Designing a minibinder against a Spiroplasma nitroreductase

The target was an oxygen-insensitive NAD(P)H nitroreductase from an unclassified Spiroplasma.

Target sequence: MAPCSLGIEVTNVVSITNQELKKKFADEVMLGWNQEKVKNASCIMLITGTNPSYLVSTEFLTKRLERVINQADDLEKAIKKYQTFLQQKEHFSAFVSEQAHIITSFITIQIADLRIGTTIMGGFDAKKYDELLAKHCTFDQGKYHTVLALALWYYDEDDDKATMPRVRIDFNEFAKIIK

Starting binder: GRRRRLRVNGREIEVPADDLEALALLAALRAAKAMGMDLDSVVEHIGEMSPEDVEALKEAVRR

Backbone model:
Amino acid sequence: MAPCSLGIEVTNVVSITNQELKKKFADEVMLGWNQEKVKNASCIMLITGTNPSYLVSTEFLTKRLERVINQADDLEKAIKKYQTFLQQKEHFSAFVSEQAHIITSFITIQIADLRIGTTIMGGFDAKKYDELLAKHCTFDQGKYHTVLALALWYYDEDDDKATMPRVRIDFNEFAKIIK
Amino acid sequence: GRRRRLRVNGREIEVPADDLEALALLAALRAAKAMGMDLDSVVEHIGEMSPEDVEALKEAVRR
Repeated sequence: MAPCSLGIEVTNVVSITNQELKKKFADEVMLGWNQEKVKNASCIMLITGTNPSYLVSTEFLTKRLERVINQADDLEKAIKKYQTFLQQKEHFSAFVSEQAHIITSFITIQIADLRIGTTIMGGFDAKKYDELLAKHCTFDQGKYHTVLALALWYYDEDDDKATMPRVRIDFNEFAKIIK
Repeated sequence: GRRRRLRVNGREIEVPADDLEALALLAALRAAKAMGMDLDSVVEHIGEMSPEDVEALKEAVRR
């Protein structure tokens, strides 16, 4: 079964490599041990979501739907249909977050294929992150918000030999096989 | 700086070598393509790669 889908893209990906900006994010926004991860990373990738008020806007829906709907009358009808549907919508904040986590999962698979080290970070003050982005970049915090951050670094093969144990639950606690 | 050649869909492209920006964007673009997303709508870049290099990555992934 396909996942529940609005048929439109609701997440964006933003990259940050500027070292002064990364330092500001580590010092001002990240919490606890994530501060060192941001400072030591070569690149930070942000996964953002579309704000509820922008998601229902004619501007946003036009941008998303015009690539698949060529006729102006059909486009207008589709925009109104989505707006009516989306107006009832605490579900759609959660949906946007879910979509951001789904694309992050796909990204981490691609990252592993490229032999890049990564860690997913969700423990930060997202409002402060958005404020710093808006201050230093063309990020519009009235339209978008940060959901996740990934710290990226070059994978060093020798680090695999200096292992930290990973603790996972037992398979039988995790799963039940019905034969 | 330095530049690196990446192989994407059987073609080579040159990208900055000394920072992970190009590889990070490549990963995001491949993920978006795998999900059937529009590459121009999904990835917004505010790093240091030139717009021309970003477009070259998008084109390489589309093929």

All structures and effects on binding were computed from models of the interface rather than measured.

Mutant 1. The first substitution was L to M at position 20, in the binder's first helix, where leucine lay against target S42, I116, L152, W153 and Y154. Under this change, predicted affinity hardly moved, and the starting design remained the incumbent. Methionine kept those neighbors, added target C43 and made a backbone hydrogen bond to Y154, suggesting that either side chain suited this largely hydrophobic site.

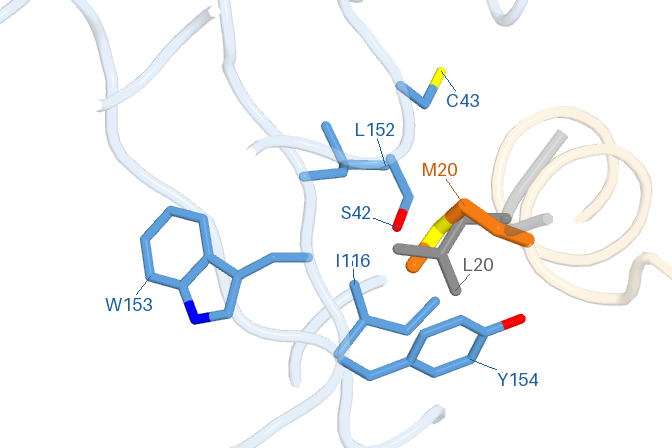
L to M at position 20, with the old side chain gray, the new one orange, and target S42, C43, I116, L152, W153 and Y154 blue. Each close-up shows one of several predicted models, with close polar atoms joined by dashes; the text follows the consensus of the predictions, so the two can differ.

Mutant 2. This mutant combined D to F at position 18, L to E at 23 and D to N at 38. D18 had grazed target Y154, L23 had touched target I116, and D38 had met target E9 and R67. The combination impaired predicted binding and was discarded. E23 lay against target L114 and I116, plausibly a poor setting for a charge, although the three effects could not be separated.

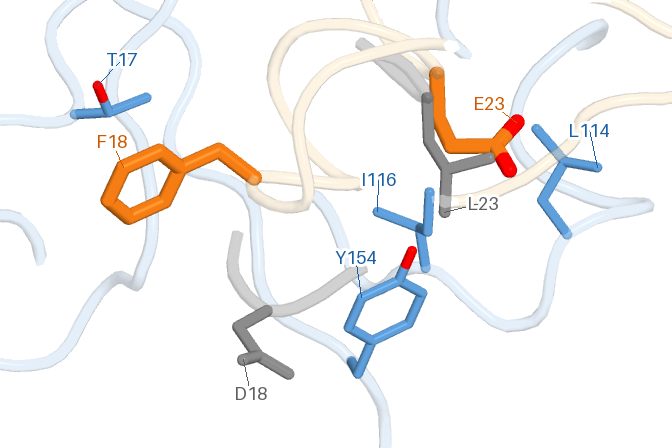
L to E at position 23 and D to F at 18, with target T17, L114, I116 and Y154.

Mutant 3. A to D at position 28 replaced a helical alanine resting on target V13 and M45. Calculations indicated that this strongly disfavored complex formation, and the incumbent stayed. No reliable bound structure emerged, probably because a tight, nonpolar site could not accept a larger, charged group.

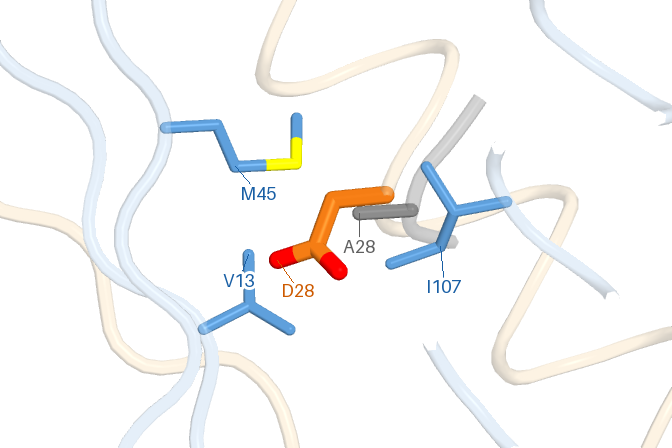
A to D at position 28, laid onto the incumbent's pose, with target V13, M45 and I107.

Mutant 4. E to Q at position 21 accompanied M to Q at 37. Helical E21 had touched target T17, while M37, in a loop, had touched target E9 and I103. Introduced together, the substitutions improved predicted affinity, and this mutant became the incumbent. Q21 added a hydrogen bond to the backbone of target S15, and Q37 kept E9 but left I103. This comparison alone could not assign the gain to either.

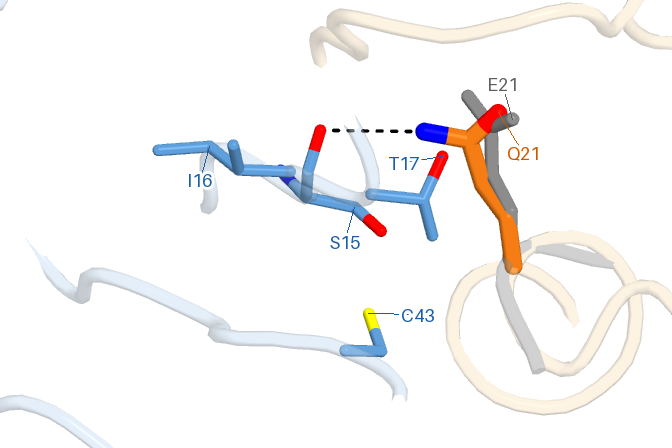
E to Q at position 21, with target S15, I16, T17 and C43.

Mutant 5. L to P at position 20 replaced the leucine nestled among target I116, L152, W153 and their neighbors. Following this substitution, predicted binding was greatly reduced, and leucine was retained. The binder could not be placed with confidence. Proline presumably filled the site poorly, and it lacks a backbone NH to offer target Y154.

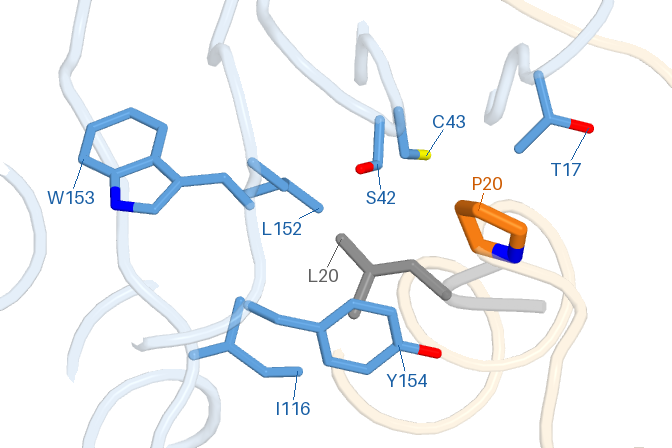
L to P at position 20, laid onto the incumbent's pose, with target residues including I116, L152, W153 and Y154.

Mutant 6. A to P at position 34 was paired with E to Q at 48. A34 had rested on target F106, and E48, in a loop, had only brushed target T17. Under these substitutions, computed affinity fell steeply, and both were dropped. The binding arrangement became uncertain. Proline may have disrupted the first helix, but it was not tested alone.

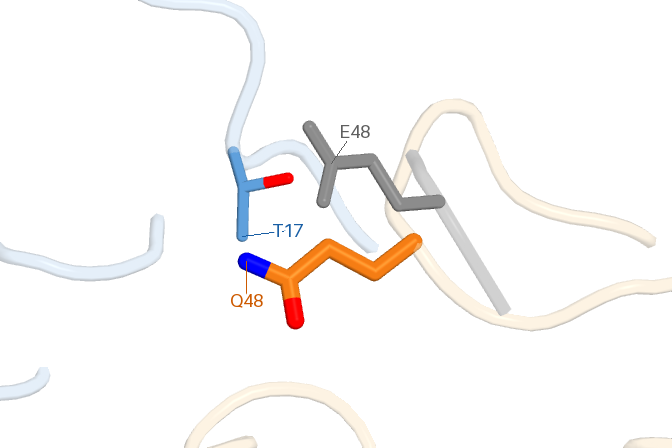
E to Q at position 48, with target T17.

Mutant 7. V to L at position 43 altered a binder strand residue in marginal contact with target V13. It impaired modelled binding, so valine stayed. Leucine touched V13 just as lightly, and the contacts did not explain the loss. Valine's greater preference for strands may have mattered.

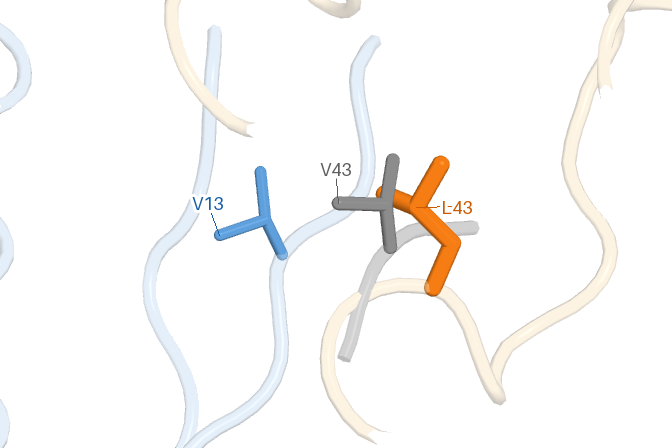
V to L at position 43, with target V13.

Mutant 8. Q to E at position 21 restored the original residue where glutamine had touched target T17 and bonded to the backbone of target S15. Calculations indicated that this was roughly neutral toward complex formation, and the incumbent kept Q21. Glutamate also hydrogen-bonded to S15. Because this mutant differed from the start only by Q37, the gain in mutant 4 probably came mainly from that residue.

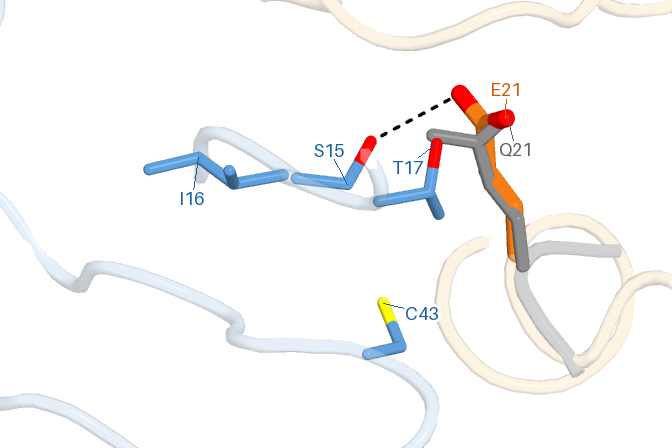
Q to E at position 21, with target S15, I16, T17 and C43.

Mutant 9. R to V at position 30 came with Q to L at 37. The old residues had contacted target Q110 and E9, respectively. Introduced into the binder, the pair severely compromised predicted affinity and was set aside. No dependable complex was obtained. Both substitutions removed polar groups near polar partners, and either could have been responsible.

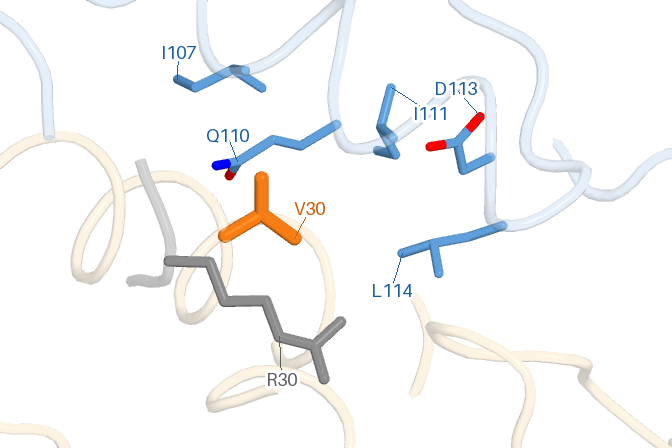
R to V at position 30, with target I107, Q110, I111, D113 and L114.

Mutant 10. This mutant carried L to Q at position 20, A to V at 27 and A to E at 34. L20 had occupied the site around target W153, A27 had touched target Q110 and I111, and A34 had met target F106. Following these changes, expected binding was sharply reduced, and none was kept. The binder's placement was unresolved. Polar groups on hydrophobic surfaces, or crowding at position 27, might have contributed.

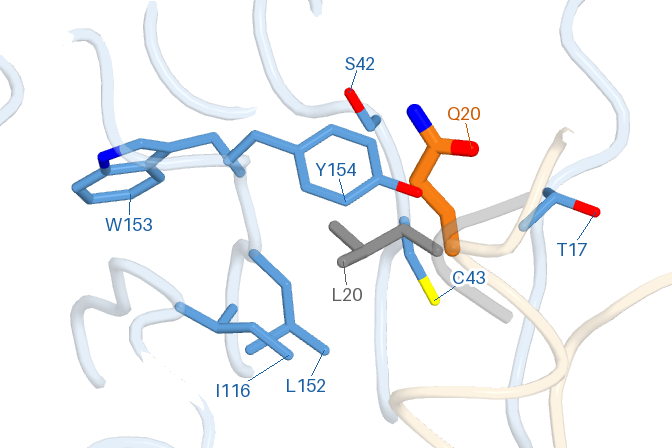
L to Q at position 20, laid onto the incumbent's pose, with target residues including I116, L152, W153 and Y154.

Mutant 11. R to D at position 30 was joined by V to F at 42. R30 had leaned on target Q110, while V42 had touched target E9 and paired its backbone with target V13. Under the two substitutions, predicted affinity dropped far, and the incumbent stood. D30 still met Q110, and F42 spread over target T11, N12, V13 and I103, but binder L26 and A28 lost contacts. The ring may have displaced the helix, or target D113 may have repelled the aspartate.

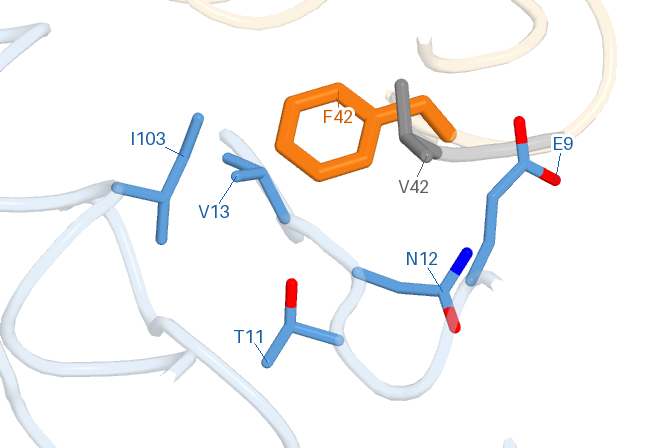
V to F at position 42, with target E9, T11, N12, V13 and I103.

Mutant 12. L to H at position 23 replaced a helical leucine lying against target I116. It weakened predicted binding and was rejected. Histidine reached both L114 and I116 of the target, but binder L26 lost L114 and binder A27 lost target I111. As with glutamate earlier, a polar residue seemed ill suited to this aliphatic patch.

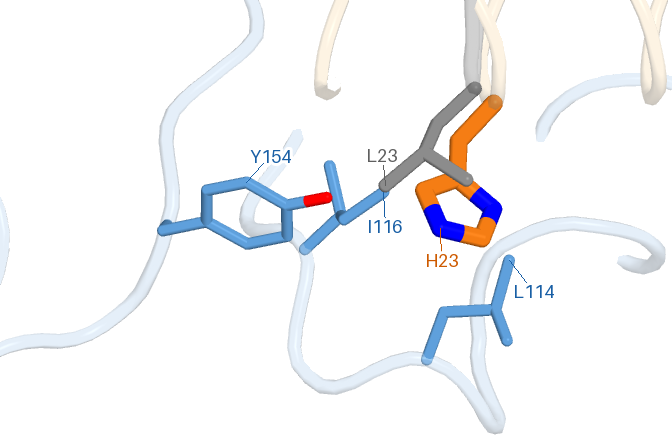
L to H at position 23, with target L114, I116 and Y154.

Mutant 13. L to M at position 20 was tried again, now alongside Q21 and Q37. Leucine had contacted target S42, C43, I116, L152, W153 and Y154. Calculations indicated that methionine favored complex formation, and this mutant became the incumbent. The contacts were unchanged and offered no explanation. Flexible methionine may have fitted more closely, but mutant 1 suggested that any advantage depended on the surrounding sequence.

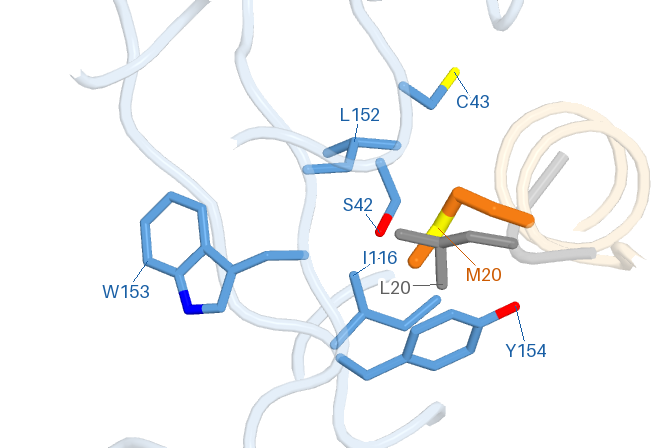
L to M at position 20, with target S42, C43, I116, L152, W153 and Y154.

Mutant 14. The substitutions were D to P at position 19, D to A at 38 and H to W at 45. D19 had hydrogen-bonded to target Y154, D38 had formed a salt bridge with target R67, and H45 had no steady partner. Introduced together, they improved computed affinity, giving a new incumbent. P19 rested on Y154, A38 lost R67 but kept a backbone hydrogen bond to target E9, and W45 grazed target S15. Proline may have stiffened the loop before the helix, although no substitution was isolated.

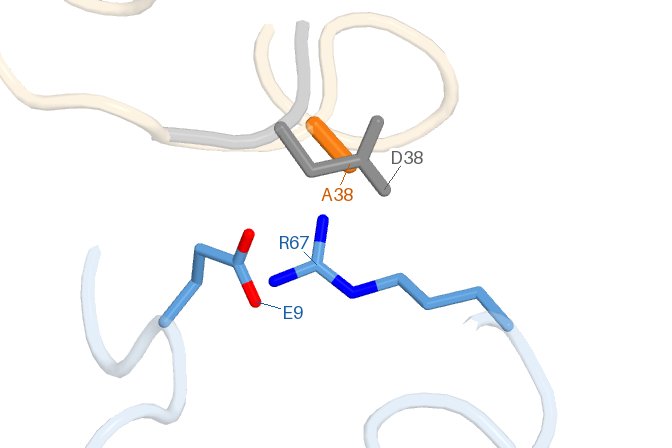
D to A at position 38, with target E9 and R67.

Mutant 15. R to F at position 30 replaced the helical arginine beside target Q110. Following this single substitution, predicted binding was greatly reduced, and arginine stayed. No trustworthy bound structure remained to inspect. A long, positive side chain may have suited Q110 and nearby target D113, consistent with the valine and aspartate mutants, although a salt bridge to D113 appeared only in mutant 1.

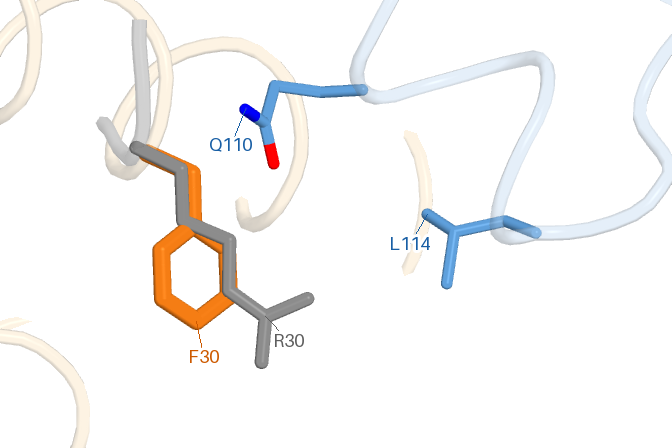
R to F at position 30, with target Q110 and L114.

The best design was mutant 14, which carried P19, M20, Q21, Q37, A38 and W45. It was predicted to bind far better than the start, with a confidently modelled interface.

Final binder: GRRRRLRVNGREIEVPADPMQALALLAALRAAKAMGQALDSVVEWIGEMSPEDVEALKEAVRR

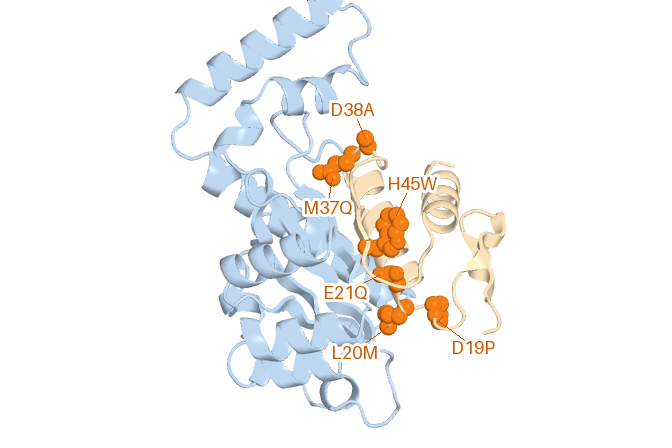
The final complex, with the target pale blue, the binder pale orange, and side chains that differ from the start as orange spheres.

Against this target, the predictions favored a helix laid along a largely hydrophobic surface. Position 20 called for methionine or leucine against target I116, L152, W153 and Y154, and position 23 did best with leucine near target L114 and I116. Alanines at 24, 27, 28, 31 and 34 formed a close-fitting face, and M35 covered target I102, I103 and F106, although few of these were tested singly. Arginine was preferred at 30 and glutamine at 37, while 21 accepted glutamine or glutamate. Beside the helix, binder V42, E44 and I46 paired through their backbones with target V13, S15 and T17, and valine was favored over leucine at 43.

The predictions argued against proline in the helix, a charge at 28, polar residues at 23 and replacement of R30. They did not reward contacts for their own sake: the mutant with the broadly packed F42 was predicted to bind far worse, while the best design gave up a salt bridge.